# Designing a nanobody against CcmG

The target is cytochrome c biogenesis protein CcmG from *Candidatus* Symbiobacter mobilis.

Target sequence: MTATAWQSAGQSAAVWRSEDMLGKVWVLHAWASWCAACRQDHDWLMWTLHRESDRPTGLSIIGLDYKDPQGALWLQRAGNPYDVVVTDPTGAMGLQWGLTALPETFVIDASGTIRHHQSGPLTQEIWQNTLLPLIHTLMHSRTGAFTQ

Starting nanobody, numbered sequentially along the chain: DVQLVESGGGLVQAGGSLRLSCAASGFTFSDNAMYWGRQAPGKGREWVSGINADGDSTAYASSVKGRFTISRDNAKNTLYLQMNNLKPEDTALYYCVKIELIPTFSPHYLNNKQYWGQGTQVTVSS

Predicted complex (target, then binder):
């Protein structure tokens, strides 16, 4: 997956690609502004996950904006929880990731492997009990299980 | 053209209160979510609080929740941060922040551009 991303304050023209995430644990959240269930977890993503205790240091959260010409304007008004926003105007990227409904969340390990696929809106319960323990485990085993 | 001008910082004793303001110009303030960030001496920038365009949804970093209140006045293009029960750990340069998603030459990619004001210093003495 290739996208243009701006991760730093100020101006950057760097093209973001999913291969640039090799060596990092990251999250892909597929959403759209027209999706009512996606709007439900946007408030949680935006206003709860910003708490220090709920987001591991160095974790990137990438938003895949699925078939959504109003998505950028909607994030501008509602708040942008993502480090990178990738637009998918034709839905081709969503198909490549096996997207079947919105919202969906994928946890990707440092080797680029999808380690978890969560269907439906994120909640504090799903985050605390399912995603966060996995993310912590993956971040602590970045060079392979038990070799360092 | 985007300008964010913070004010209201100063020296205050622990337990005291301050109210920060951010005057915004160069964009349609009422169409934008807004944020407060801060940077303590020798540390990186830290998210403090956010508020959506309509002002009916807010969030806070755990370190300030219950003590700080973000608000906005869309008629005056002004963002506020009411800071109560201040602690020495709150000593920082406080910034008003706007995030903009900018289309690129490719329709698949958005630029995430951040605008930060010059900041206003808050110093909390023990």
């Amino acid at each position: 997956m290739t996208a243009t991303a701006w991760q730093s304050a100020g101006q950057s023209a760097a093209v973001w690609r999913s291969e640039d995430m090799l060596g990092k644990v990251w999250v892909l959240h597929a959403w759209a502004s027209w999706c009512a269930a996606c709007r439900q977890d946007h408030d949680w993503l935006m206003w709860t996950l910003h708490r220090e205790s709920d987001r591991p240091t160095g974790l990137s959260i990438i938003g895949l904006d699925y078939k959504d010409p109003q998505g950028a304007l909607w994030l501008q008004r509602a708040g942008n929880p993502y480090d990178v926003v990738v637009t998918d105007p034709t839905g081709a990227m969503g198909l490549q990731w096996g997207l079947t409904a919105l919202p969906e969340t994928f946890v990707i390990d440092a080797s680029g492997t999808i380690r978890h696929h969560q269907s439906g809106p994120l909640t504090q319960e799903i985050w605390q009990n399912t995603l966060l323990p996995l993310i912590h485990t993956l971040m602590h085993s970045r060079t392979g299980a038990f070799t360092q | 053209d985007v300008q964010l001008v913070e004010s209201g910082g100063g020296l205050v004793q622990a337990g005291g209160s301050l109210r920060l303001s951010c005057a915004a110009s160069g964009f349609t303030f009422s169409d934008n979510a807004m944020y407060w960030g801060r940077q303590a001496p020798g540390k990186g920038r830290e998210w403090v609080s956010g508020i959506n365009a309509d002002g009916d949804s807010t969030a806070y970093a755990s370190s300030v929740k219950g003590r700080f209140t973000i608000s906005r006045d869309n008629a005056k293009n002004t963002l506020y941060l009411q800071m109560n029960n201040l602690k020495p750990e709150d000593t920082a340069l406080y910034y008003c922040v706007k995030i903009e998603l900018i289309p690129t030459f490719s329709p698949h990619y958005l630029n995430n551009k951040q605008y930060w004001g010059q900041g206003t210093q808050v110093t909390v003495s023990s």

Every structure and every effect on binding described here is a computed prediction, not a measurement.

1. Q: The nanobody's CDR3 residue Leu101 packs against the target's Ala72, Leu75 and Val85, and its Tyr109 against Thr4. What do the substitutions L101Q and Y109T do?

A: They are predicted to diminish binding. Gln101 keeps only Ala72, and Thr109 merely grazes the target, although the nanobody's Ser106 gains contact with Val15. A polar amide probably suits this hydrophobic patch less well than leucine. The starting design remains the parent sequence.

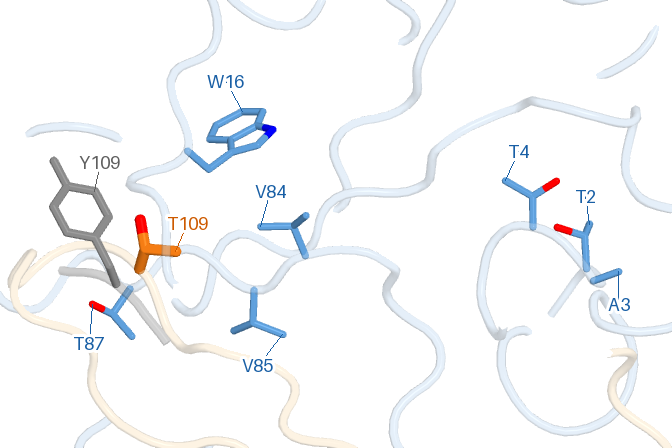
Y109T near the target's Thr4, Trp16 and Val85, with the old side chain gray, the new one orange and target residues blue. Dashes in these pictures mark polar contacts in a single prediction; the text follows the consensus of the predictions, so the two can differ.

2. Q: Asp31 in CDR1 forms a salt bridge with the target's Arg77, while Thr104 in CDR3 has no lasting contact. How do D31Y and T104L fare?

A: The modelled interface deteriorates, so neither is kept. Tyr31 only brushes the target's Gln76 and Arg77, and Leu104 finds no partner. Losing the charge pair is the likely cost.

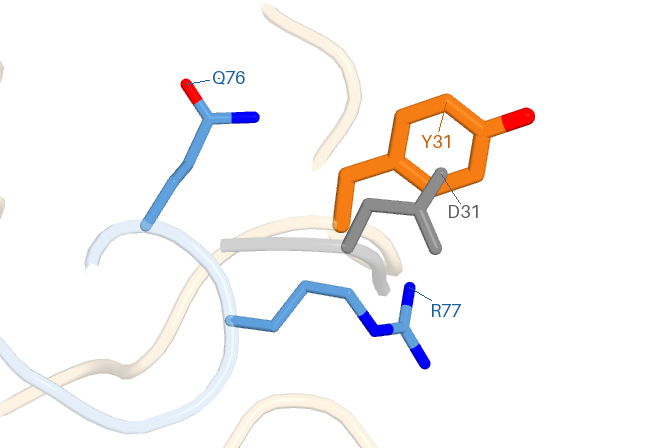
D31Y beside the target's Gln76 and Arg77.

3. Q: In CDR3, Ser106 has no stable contact and Tyr109 rests on the target's Thr4. What follows from S106D with Y109I?

A: The pair is predicted to be advantageous and enters the parent sequence. The nanobody shifts, and Ile109 packs against the target's Trp16, while Asp106 stays unengaged. Hydrophobic contact with the indole ring may help, though the substitutions are not tested separately.

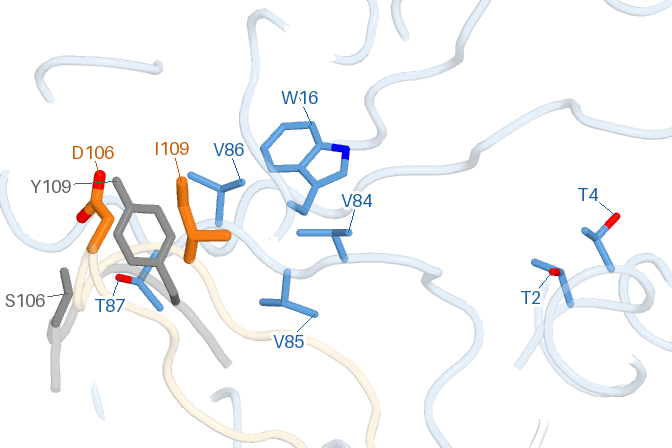
Y109I and S106D, with the target's Thr4, Trp16 and Val84 to Thr87.

4. Q: Asp31 now bonds to the target's Gln76 through a backbone hydrogen bond and still pairs with Arg77. Ala53 in CDR2 packs on Arg77 and hydrogen-bonds to it, backbone to backbone. What about D31S and A53G?

A: Predicted binding diminishes, and the parent sequence stands. The nanobody moves, Ser31 hardly reaches the target, and Gly53 retains only the backbone bond. Removing both a charge and a methyl group probably loosens the hold on Arg77.

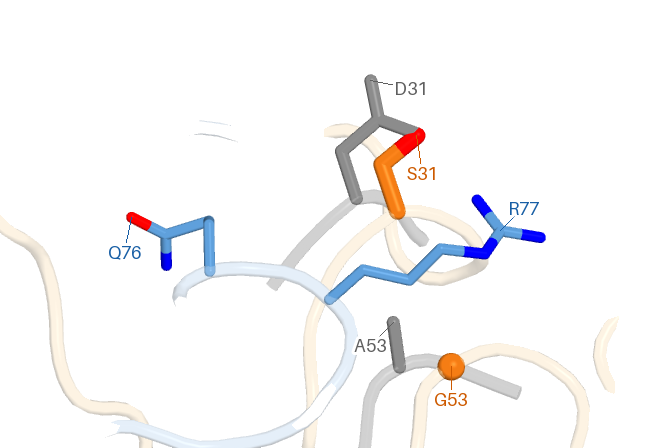
D31S and A53G around the target's Gln76 and Arg77.

5. Q: In CDR3, His108 hydrogen-bonds to the target's Thr87 and lies against Pro89, while Gln114 bonds to the backbone of Ala5. What is the effect of H108N and Q114Y?

A: They are predicted to boost binding greatly, and both are carried forward. Asn108 preserves the Thr87 bonds but leaves Pro89, and Tyr114 packs on Ala9. The nanobody's Tyr35 loses Met46, and its Glu46 approaches the target's like-charged Glu52. The compact amide may fit Thr87 better, but these contacts do not readily explain so large a gain.

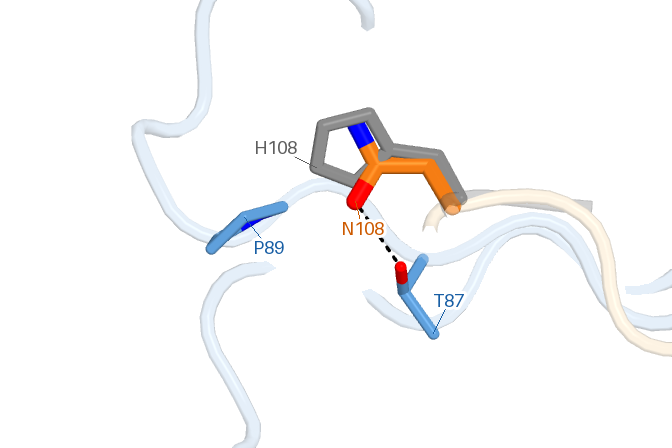
H108N next to the target's Thr87 and Pro89.

6. Q: Tyr35 in CDR1 packs on the target's Trp6 and hydrogen-bonds to the backbone of Asn80. Leu101 still occupies its hydrophobic patch. How does the design respond to Y35Q and L101F?

A: The modelled interface deteriorates sharply, and both are dropped. Gln35 keeps Trp6 but loses the hydrogen bond, while Phe101 retains leucine's partners and adds Asn80. The lost bond, a ring too bulky for the patch, or both could be responsible.

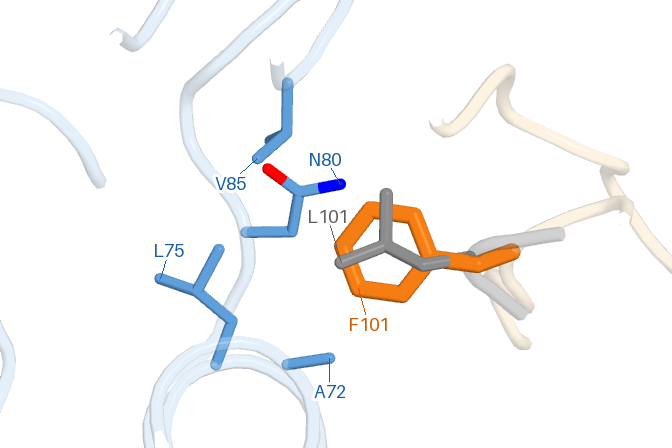
L101F among the target's Ala72, Leu75, Asn80 and Val85.

7. Q: In CDR3, Pro107 skims the target's Thr87. Leu110 packs on Val85 and Thr87 and pairs its backbone with that of Val85. What comes of P107R and L110I?

A: This combination is predicted to be damaging and is not kept. Arg107 finds no steady partner, while Ile110 holds leucine's contacts and adds Ala72. The nanobody repositions, gaining some contacts but losing Asp31's bond to Gln76 and Tyr35's packing on Trp6. Removing the rigid proline, or branching position 110 close to the backbone, may reshape the loop.

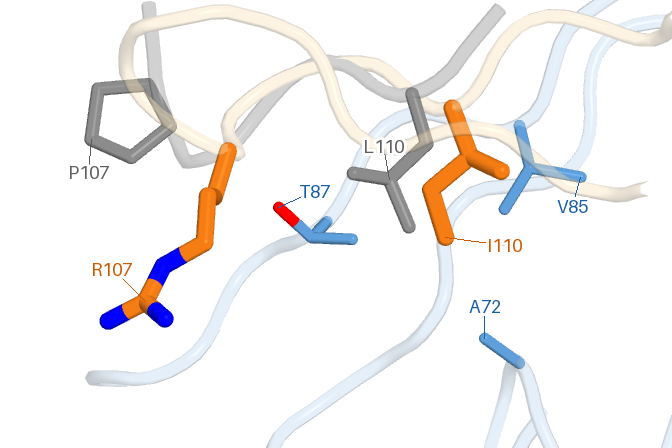
L110I and P107R near the target's Ala72, Val85 and Thr87.

8. Q: Asp31 engages the target's Gln76 and Arg77, and Tyr35 its Trp6 and Asn80. What happens with D31W and Y35F?

A: Binding is predicted to diminish, leaving the parent sequence unchanged. Trp31 makes only glancing contact. Phe35 packs on the target's Trp6, Met46 and Trp47 but has no hydroxyl for Asn80. The extra packing apparently cannot replace the lost polar interactions.

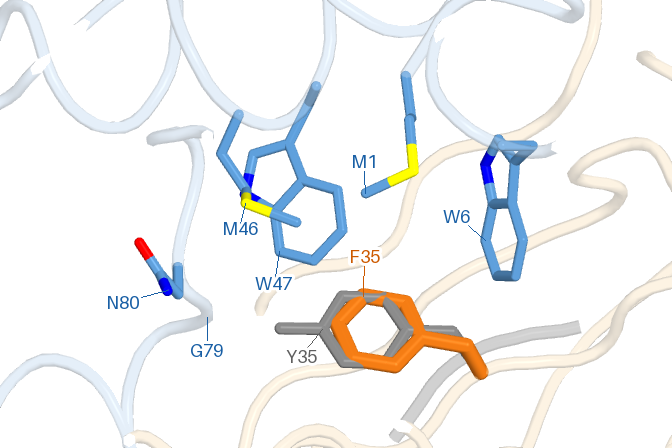
Y35F with the target's Trp6, Met46, Trp47 and Asn80.

9. Q: Ser57 in CDR2 lies just within reach of the target's Asp43, and Asn111 in CDR3 hydrogen-bonds to the backbone of Ala14. Where do S57K and N111V lead?

A: The modelled interface improves, and both join the parent sequence. Lys57 forms a salt bridge with Asp43 and packs on the target's Trp47, while Val111 only brushes Ala13 and Ala14. Tyr35 regains Met46, though Asp31 loses its Gln76 bond. Lysine is the likelier contributor, offering a positive tip to the acid and a long aliphatic stem to the ring.

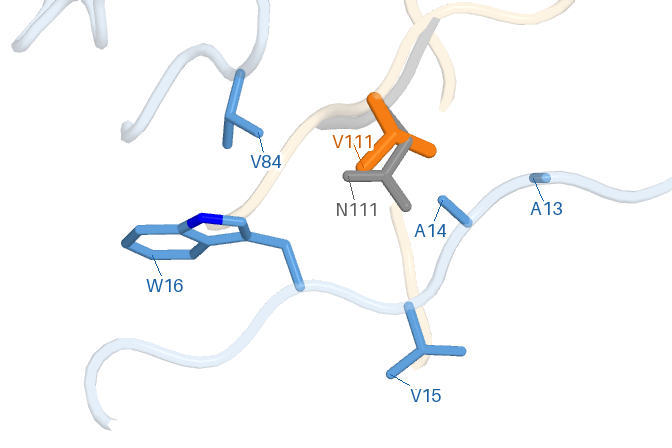
N111V beside the target's Ala13, Ala14 and Val15.

10. Q: Lys57 contacts the target's Asp43 and Trp47, and Leu101 its Ala72, Leu75 and Val85. What results from K57L and L101V?

A: The substitutions are predicted to be damaging, so both are discarded. Leu57 preserves the packing but not the salt bridge. The shorter Val101 gives up Val85 and engages Gln76 instead, and nearby contacts rearrange. Lost charge and lost reach are both plausible causes.

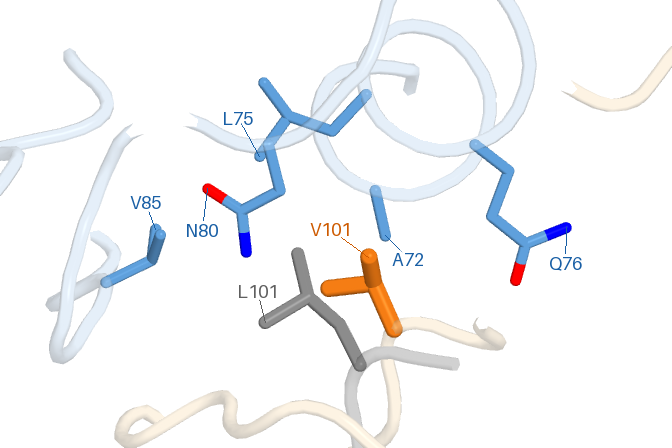
L101V among the target's Ala72, Leu75, Gln76 and Val85.

11. Q: Ala59 in CDR2 sits against the target's Trp47, and Val97 in CDR3 against Trp6. What do A59N and V97F bring?

A: They are predicted to be tolerated, with little net change, and are not adopted. Asn59 keeps the target's Trp47, reaches Arg51 and bonds to the backbone of Met46. Phe97 loses Trp6, as does Tyr35. Gains and losses may cancel.

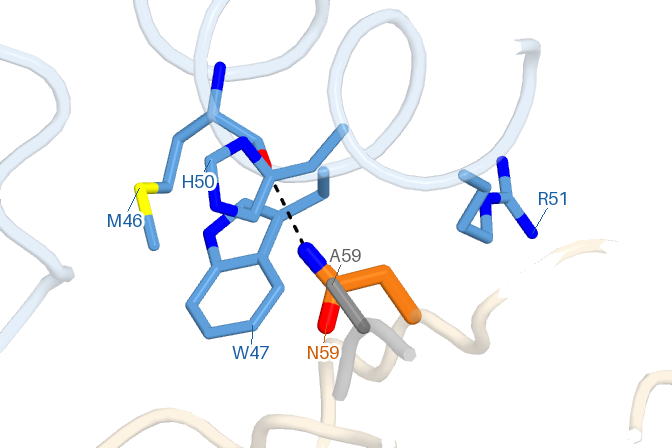
A59N near the target's Met46, Trp47 and Arg51.

12. Q: Ser30 in CDR1 makes a backbone hydrogen bond with the target's Arg77, and Tyr114 packs on Trp6 and Ala9. How do S30A and Y114E compare?

A: The modelled interface holds about level, and the parent sequence is retained. Ala30 keeps the bond, which evidently needs no hydroxyl. Glu114 has no lasting contact, so the tyrosine's packing seems dispensable. This hints that H108N mattered more in trial 5, without proving it.

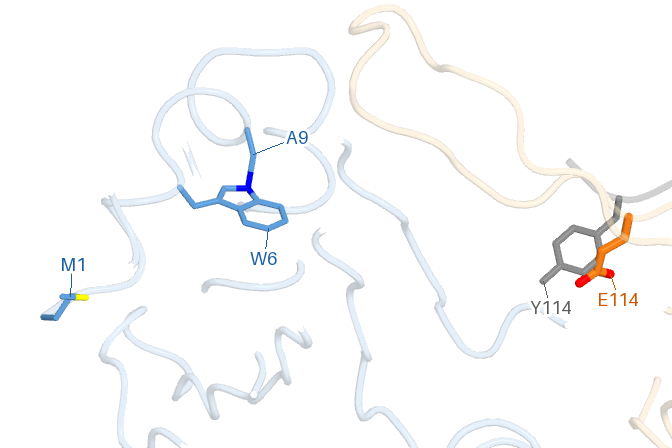
Y114E with the target's Met1, Trp6 and Ala9.

13. Q: Thr58 in CDR2 grazes the target's Trp47, while Leu110 lies across Val85 and Thr87. What about T58V with L110V?

A: A steep fall in binding is predicted, and neither is kept. Val58 is as peripheral as threonine was. Val110 still packs on and bonds to Val85 but no longer reaches Thr87, making the shortened side chain the main suspect.

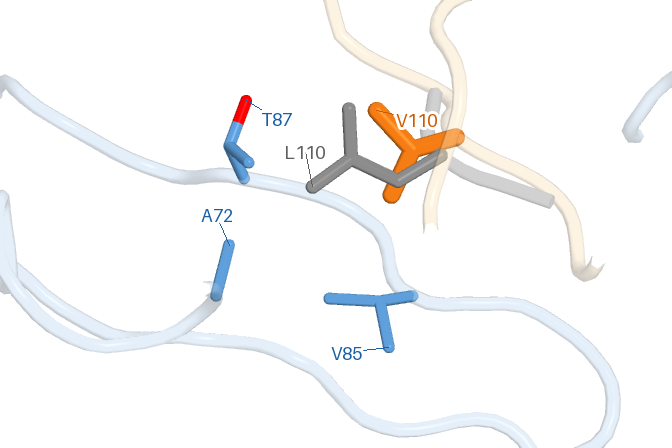
L110V by the target's Ala72, Val85 and Thr87.

14. Q: Asp54 in CDR2 forms a salt bridge with the target's Arg77, and Leu110 covers Val85 and Thr87. What if L110V is paired with D54E?

A: The pair is predicted to be severely damaging and is set aside. Glu54 maintains the salt bridge, whereas Val110 retains only its backbone bond. L110V is common to this trial and the previous one, which strengthens the inference that valine is too short here.

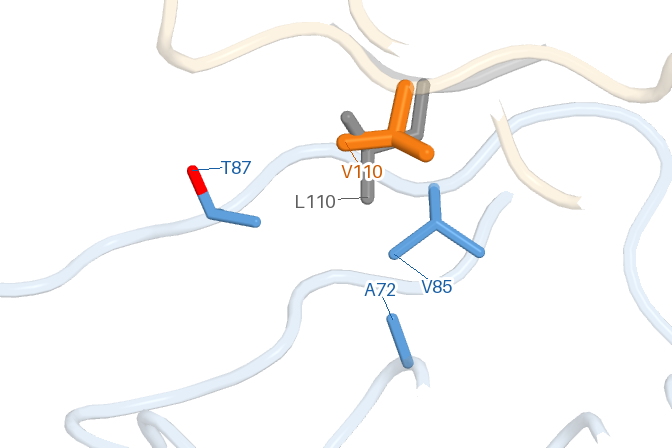
L110V alongside the target's Ala72, Val85 and Thr87.

15. Q: Ile51 in CDR2 lightly touches the target's Trp47, and Leu110 both packs on the Val85–Thr87 strand and bonds to its backbone. What do I51L and L110P do?

A: The modelled interface deteriorates, and the parent sequence stays. Leu51 remains marginal. Pro110, lacking a backbone NH, loses the Val85 bond and packs only on Thr87, while Leu101 loses Leu75. Disrupted strand pairing is the likely cause. The drop is milder than with valine, perhaps because Thr87 stays covered.

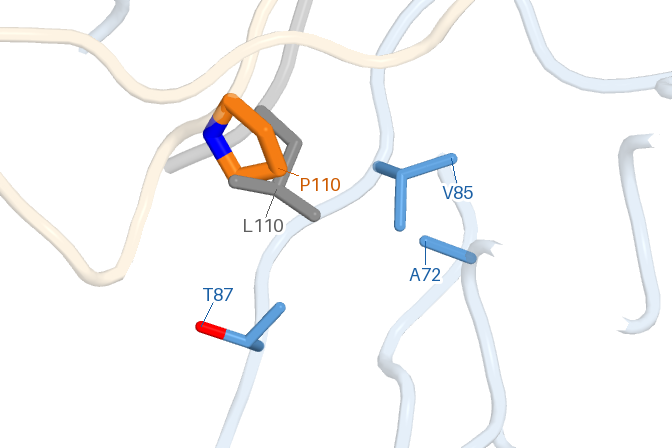
L110P next to the target's Ala72, Val85 and Thr87.

The best design comes from trial 9. It carries S57K, S106D, H108N, Y109I, N111V and Q114Y, and is predicted to bind far better than the start, with a confidently modelled interface.

Final sequence: DVQLVESGGGLVQAGGSLRLSCAASGFTFSDNAMYWGRQAPGKGREWVSGINADGDKTAYASSVKGRFTISRDNAKNTLYLQMNNLKPEDTALYYCVKIELIPTFDPNILVNKYYWGQGTQVTVSS

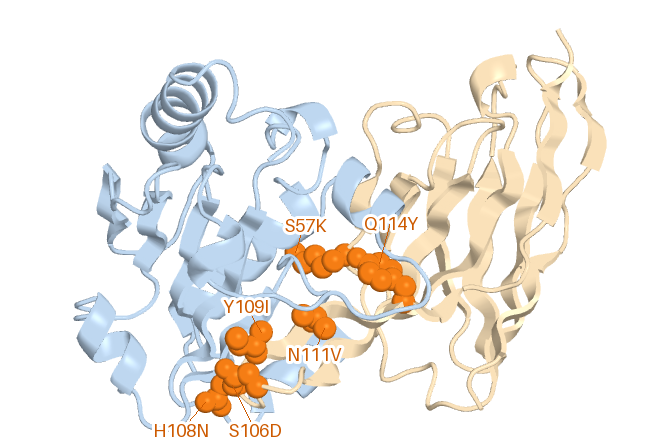
The final complex, with the target pale blue, the nanobody pale orange and side chains that differ from the start as orange spheres.

What this target wants must be inferred from paired substitutions. Along its Val85–Thr87 strand, the predictions favor nanobody Leu110 for packing and backbone pairing, a compact hydrogen-bonding Asn108, and Ile109 against nearby Trp16. Leu101 appears well sized for the target's Ala72, Leu75 and Val85.

Elsewhere, they favor complementary charges, with Asp31 and Asp54 at the target's Arg77 and Lys57 at its Asp43. Tyr35 supplies both a ring for Trp6 and a hydroxyl for Asn80. Nanobody positions 30, 59, 97 and 114 seem more forgiving.

The predictions argue against neutralizing positions 31 or 57, removing the hydroxyl at 35, and making 101 polar, smaller or aromatic. They also disfavor replacing Leu110, above all with valine.